Mutating a minibinder against holo-[acyl-carrier-protein] synthase

The target was holo-[acyl-carrier-protein] synthase from Erysipelotrichales.

Target sequence: MIKGIGCDIVDLNRLNDCLDEFACKILTFKEFEIYRNKKTDKQKREFLGGRFAGKEAFFKAVGIEEKLVSFNDVEILNDTNGKPFLNYVNSYISIAHENDYAIAYVIVEV

Starting binder and first reference: MSKEQQDKMMQNLLAFMFYMAKEKANGGKKPSEKDLDEIMAMAQKEMDEAKKDPEEYKEVEKELDEWIKSQ

The two are predicted to dock like this:
């Protein structure tokens, strides 16, 4: 049974000029290591934008959850096929990039 | 932003500050899994102490703001 659904879209050009500051505010340590290994500003913006959109979509899907109070508590990694997954039970995520936008959808089941 | 959300954000920033300090002490090598456990514990302990004293809380907040701007 679907508990909730969320979506979000992020304009990559409107991200903070200081990407490292934004990264520290929203990423986990594992995500941060992936982020800082990106070779270009564009790749870093795509990663940050995707993670931000994914976490916003996640918060919308779960609603107000007392134990999920910050972006740093939500972790989005990629499996061996490159598909994103959340570190939250019964959740599903998809992230897409087109031009200078990132879009994410999250579904949470009961 | 709720007080609980602010406290959590500050704790996470403390953890990143300790993470980068550990990396520097390791000669640039990223912290081990054991180091991450210790870093998270230190961040929790410092945040717990800061929550007991509003003056210390404000000093931690100021130090984190300055640290992140220097990154």

All structures here were modeled, so every effect on binding is a prediction, not a measurement.

K30F, in a binder loop, was inferior by the score. The lysine had rested against the target's E33, an acidic neighbor less suited to a phenyl ring. The variant could not be placed reliably, leaving that explanation an inference.

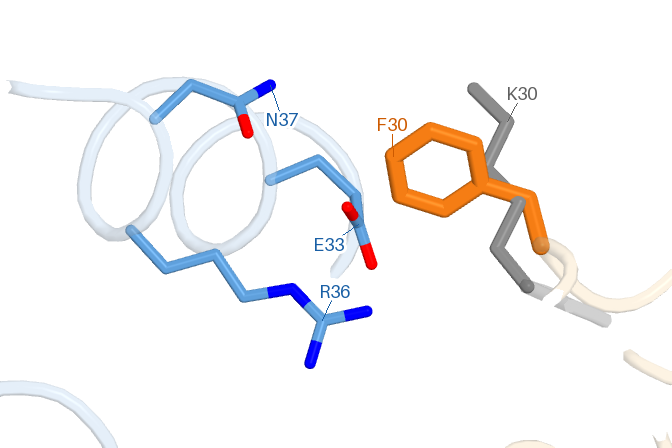
K30F overlaid on the reference pose, with the old side chain gray, the new one orange and target E33, R36 and N37 blue. In every panel, a dashed line is a polar contact in that particular model; the text counts only contacts that most of the models share.

K8R + L36A was predicted to bind more weakly. K8, in helix 1, had touched target S70 and formed a salt bridge with target D73, while L36, in helix 2, had covered target F29. Arginine kept the charge and alanine removed hydrophobic bulk, but with no dependable model, neither could be singled out.

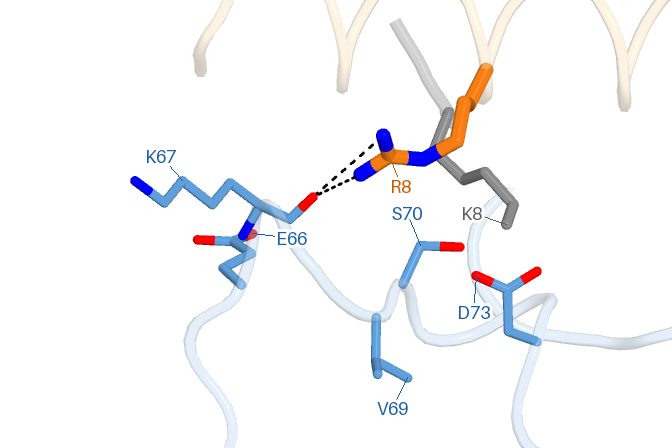
K8R beside target V69, S70 and D73.

F16Y + E23A + Q71G was predicted to destabilize the complex, and its placement was uncertain. In helix 1, F16 had nestled among target C24, L27, F29 and F32, and E23 had paired with target R36, though close to the like-charged E33. The terminal Q71 had only grazed target D20. The added hydroxyl or the removed salt bridge could have been responsible.

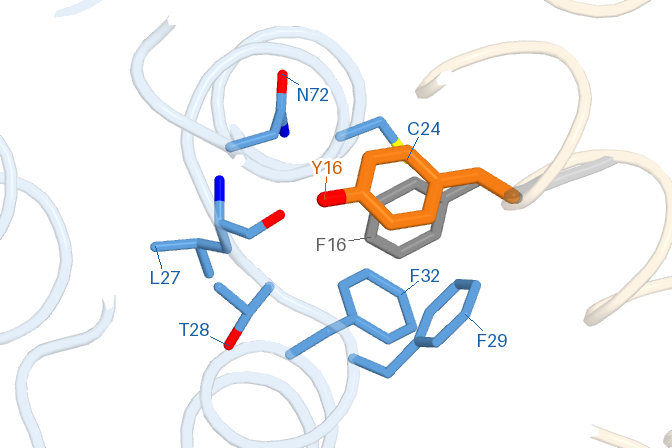
F16Y overlaid on the reference pose near target C24, L27, F29 and F32.

F16M alone was inferior by the score and yielded no clear binding mode. In this background, a flexible chain apparently could not replace the ring against the target's hydrophobic patch.

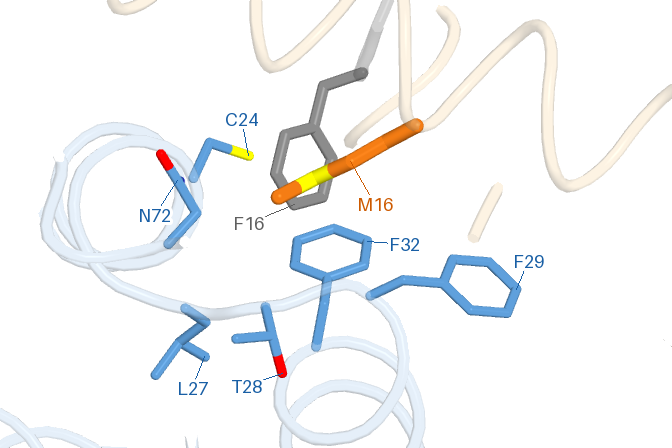
F16M among target C24, L27, F29 and F32.

Weaker binding was also predicted for A15I, in helix 1. Alanine had sat against target F29, where a branched side chain may have been too bulky, although the model was too uncertain to show a clash.

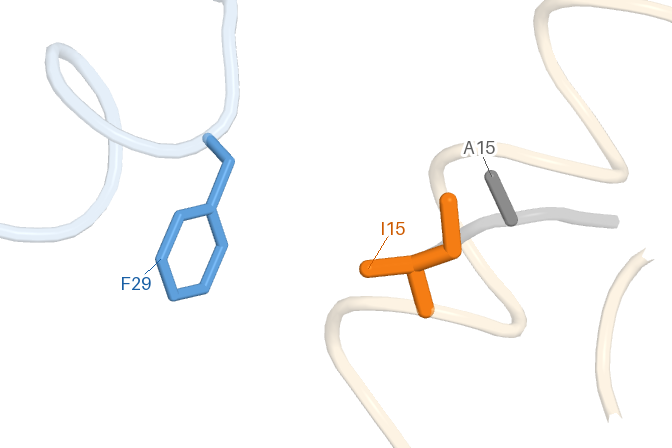
A15I next to target F29.

K8Y + F16Y was predicted to destabilize the complex. It removed the charge that had paired with target D73 and added a hydroxyl at the hydrophobic patch. No trustworthy pose emerged to separate those effects.

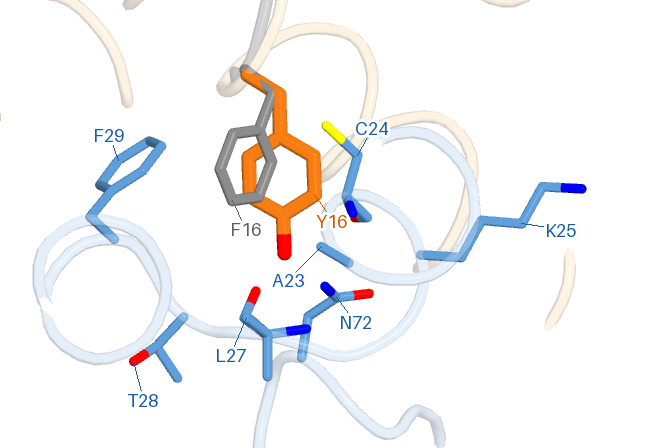
F16Y overlaid on the reference pose beside target C24, L27 and F29.

K8D + N12F was inferior by the score, again without a settled pose. Aspartate may have repelled target D73, and phenylalanine could not make the hydrogen bonds that N12, in helix 1, had formed with target S70 and N72.

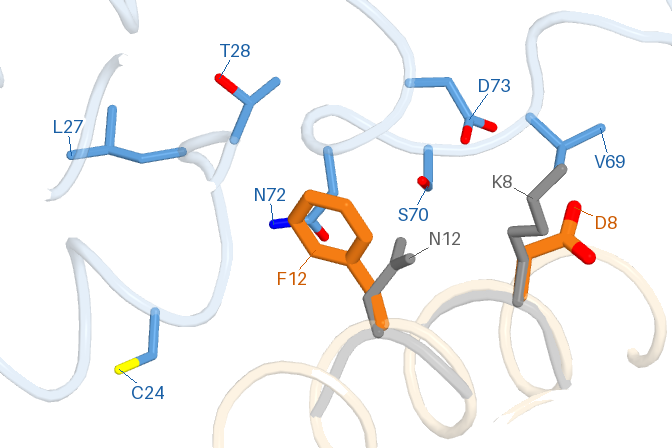
K8D + N12F overlaid on the reference pose near target S70, N72 and D73.

N12E + F16K was predicted to bind more tightly and became the reference. The binder shifted, and E12 only brushed target L27, T28, F29 and N72. K16 hydrogen-bonded to the backbone of target C24 and L27 while lying against C24, F29 and F32, as lysine's charged tip and hydrocarbon stem allow. Binder Q5 gained hydrogen bonds to target D73 and the L68 backbone. Binder Y19 reached target F32 but lost its hydrogen bond to E33, and binder K8 left target S70 and D73. The gain belonged to the pair and may have reflected the new pose.

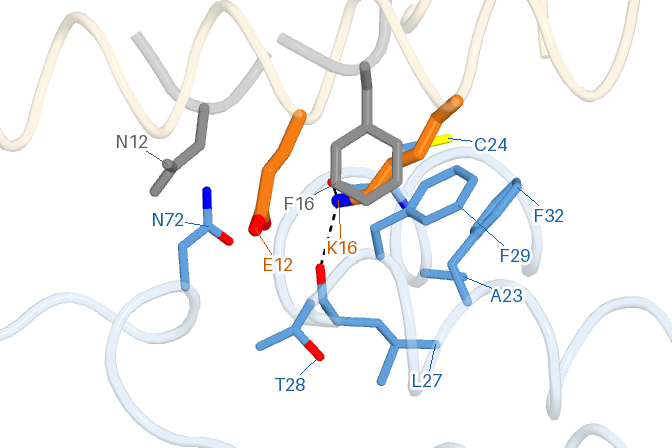
N12E + F16K with target C24, L27, F29, F32 and N72.

K16M was predicted to stabilize the complex further and was carried forward. Methionine gave up the backbone hydrogen bonds and packed against target C24, T28, F29 and F32, perhaps sparing the cost of burying a charge. Binder E12 now touched target F29 and bonded to its backbone, and binder I68 moved from target E21 to C24. Binder Q5 lost target D73, and binder L36 lost target F29. This sequence differed from the earlier F16M variant only by N12E, so methionine's value depended on position 12.

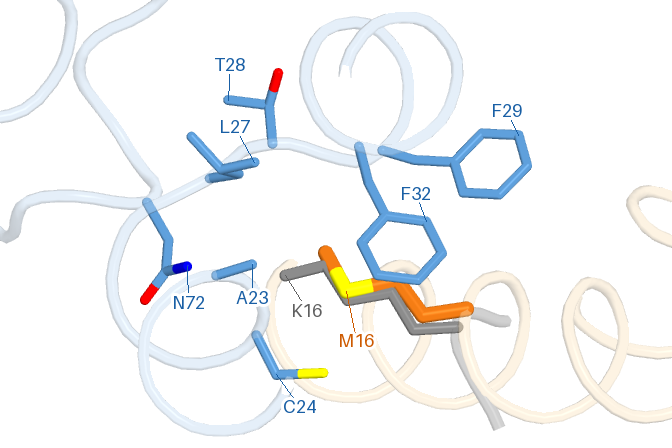
K16M against target C24, T28, F29 and F32.

Y19F, in helix 1, was far inferior by the score and had no convincing pose. Tyrosine had lain across target F29, F32, E33 and R36. Only its hydroxyl was removed, suggesting that this partly charged surface favored a polar tip, though the reference showed no steady hydrogen bond from it.

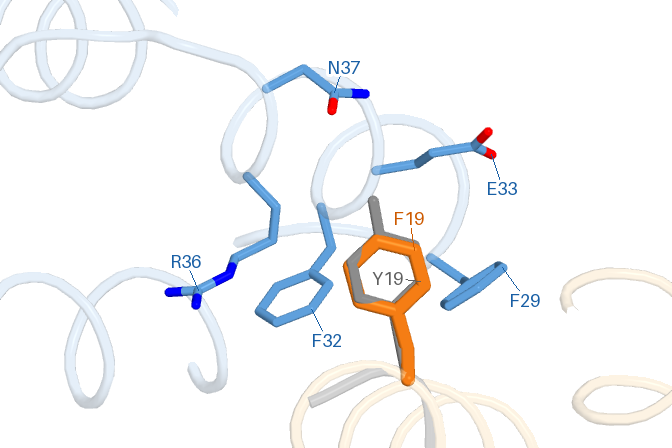
Y19F overlaid on the reference pose by target F29, F32, E33 and R36.

M9P + A15G + K69H was predicted to bind more weakly. In helix 1, position 9 moved from target N72 to S70 and D73, and G15 scarcely reached target F29. Position 69, in helix 3, remained marginal to target E21. Binder I39 gained contact with target F29 as binder E12 lost its packing there. Proline and glycine both tend to weaken helices, a plausible shared cause.

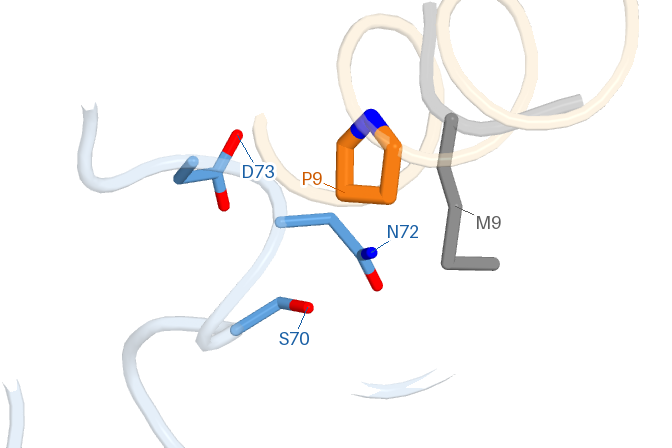
M9P near target S70, N72 and D73.

M16F was predicted to destabilize the complex severely, and the binder no longer had a well-defined placement. Phenylalanine had served in the starting design, but with E12 present, the rigid ring presumably fitted around target C24, F29 and F32 less well than methionine.

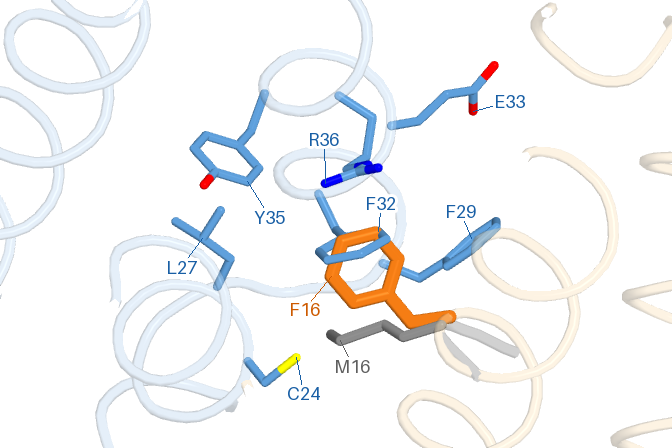
M16F overlaid on the reference pose among target C24, F29 and F32.

L13Q, in helix 1, was superior by the score and became the reference. Leucine had simply leaned on target C24, whereas glutamine hydrogen-bonded to its backbone, probably satisfying an accessible polar group. Binder Q5 regained target D73, and binder I39 and I68 picked up target F29 and E21, respectively. Binder E12 stopped packing against target F29, and binder Q71 left target E21.

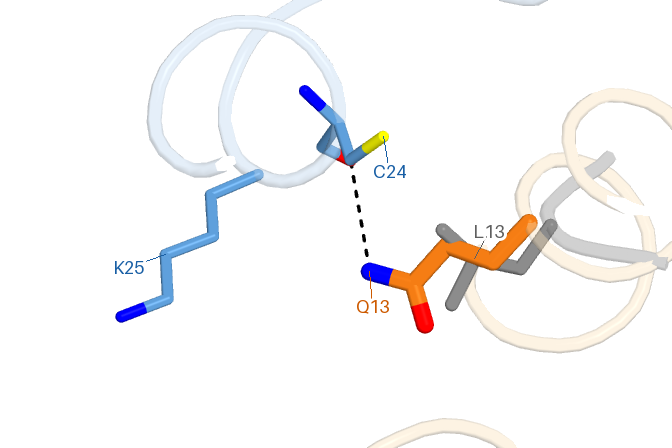
L13Q beside target C24 and K25.

K30F, tried on this reference, was essentially unchanged by the score and was not kept. The ring rested on target N37, which lysine had hardly reached, but the added contact brought no predicted benefit.

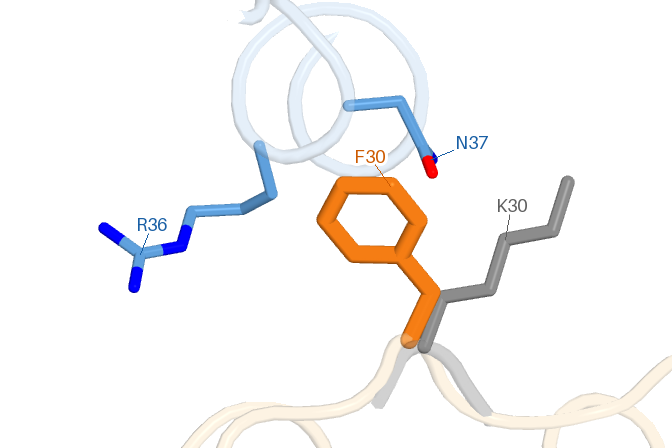
K30F near target R36 and N37.

M9L + A21E + K30A was predicted to bind more tightly, and all three mutations were retained. L9 lay against target N72 as methionine had, the binder's E21 in helix 1 had no consistent target partner, and A30 remained at the fringe of target N37. Binder E12 lost its hydrogen bond to the target F29 backbone. These contacts did not explain the gain.

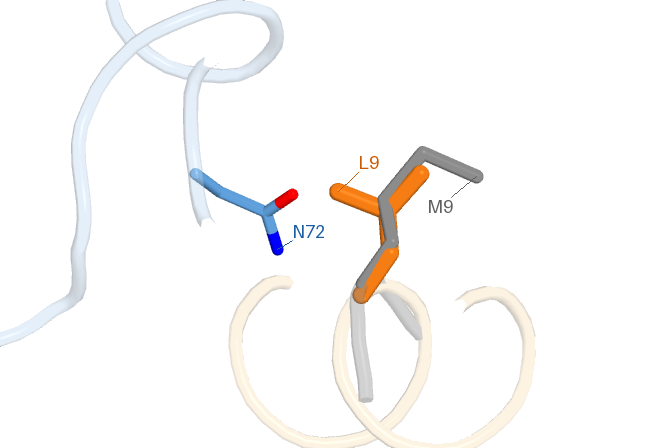
M9L next to target N72.

L9M + E23R + Q71G was far inferior by the score, with no reliable pose. Methionine had been tolerated by target N72 before, while glycine removed Q71's packing against target D20. Arginine replaced E23's salt bridge to target R36 with a like charge, making repulsion a likely but unisolated cause.

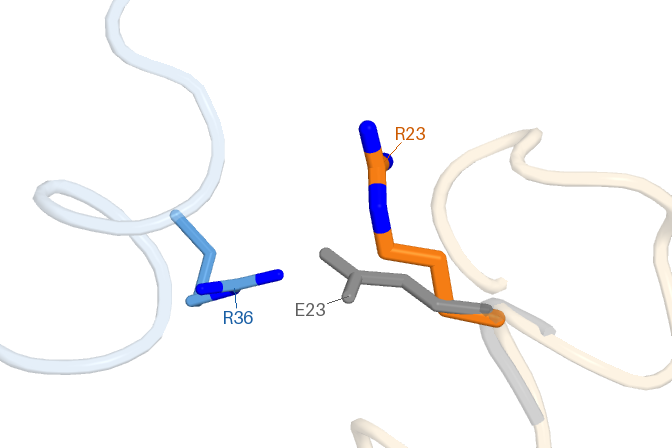
E23R overlaid on the reference pose beside target R36.

Much weaker binding was predicted for L9M + Y19P + E23R, whose placement was also unresolved. Besides repeating the charge reversal, it put a helix-breaking proline in place of Y19, which had covered target F29, F32, E33 and R36 and by then hydrogen-bonded to N37. Either could have disrupted the interface.

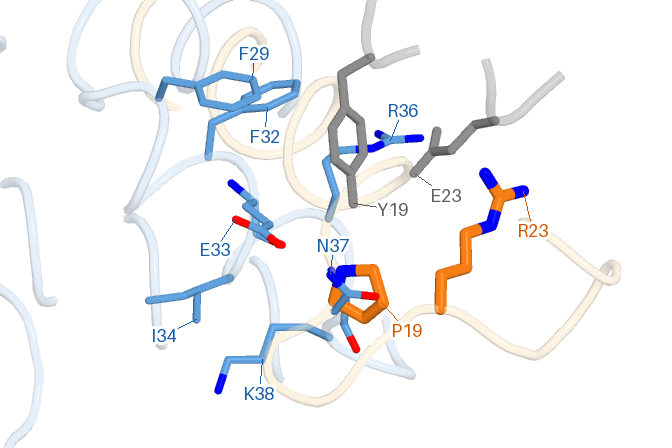
Y19P + E23R overlaid on the reference pose near target F29, F32, E33, R36 and N37.

The best design carried M9L + N12E + L13Q + F16M + A21E + K30A. It was far superior to the start by the score, and its interface was modeled with confidence.

Final sequence: MSKEQQDKLMQEQLAMMFYMEKEKANGGKAPSEKDLDEIMAMAQKEMDEAKKDPEEYKEVEKELDEWIKSQ

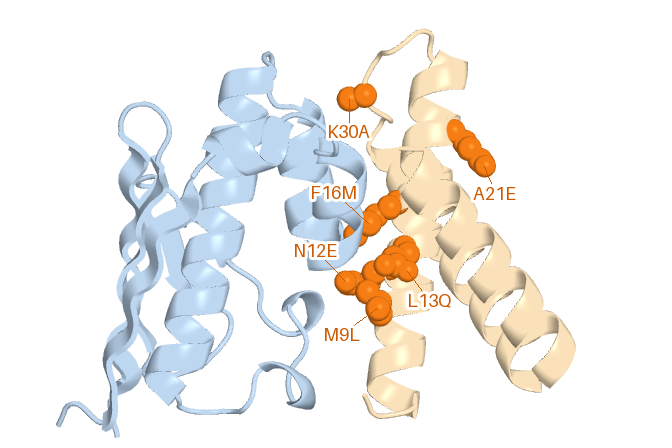
The final complex, with the target pale blue, the binder pale orange and the side chains that differ from the start as orange spheres.

Overall, the predictions favored a binder whose first helix covered target C24, F29 and F32, using a small alanine at binder position 15, methionine at 16 together with glutamate at 12, and tyrosine at 19. Binder M20, I39, M40, W67 and I68 added hydrophobic packing around that patch. At its edges, the favored design had Q13 bonding to the target C24 backbone, E23 pairing with target R36, and Q5, K8 and L9 engaging the target stretch from L68 to D73. The predictions argued against extra bulk at 15, phenylalanine at 16 alongside E12, and removing the hydroxyl at 19. Less certainly, since these mutations came in groups, they also disfavored a positive charge at 23 and proline or glycine within helix 1.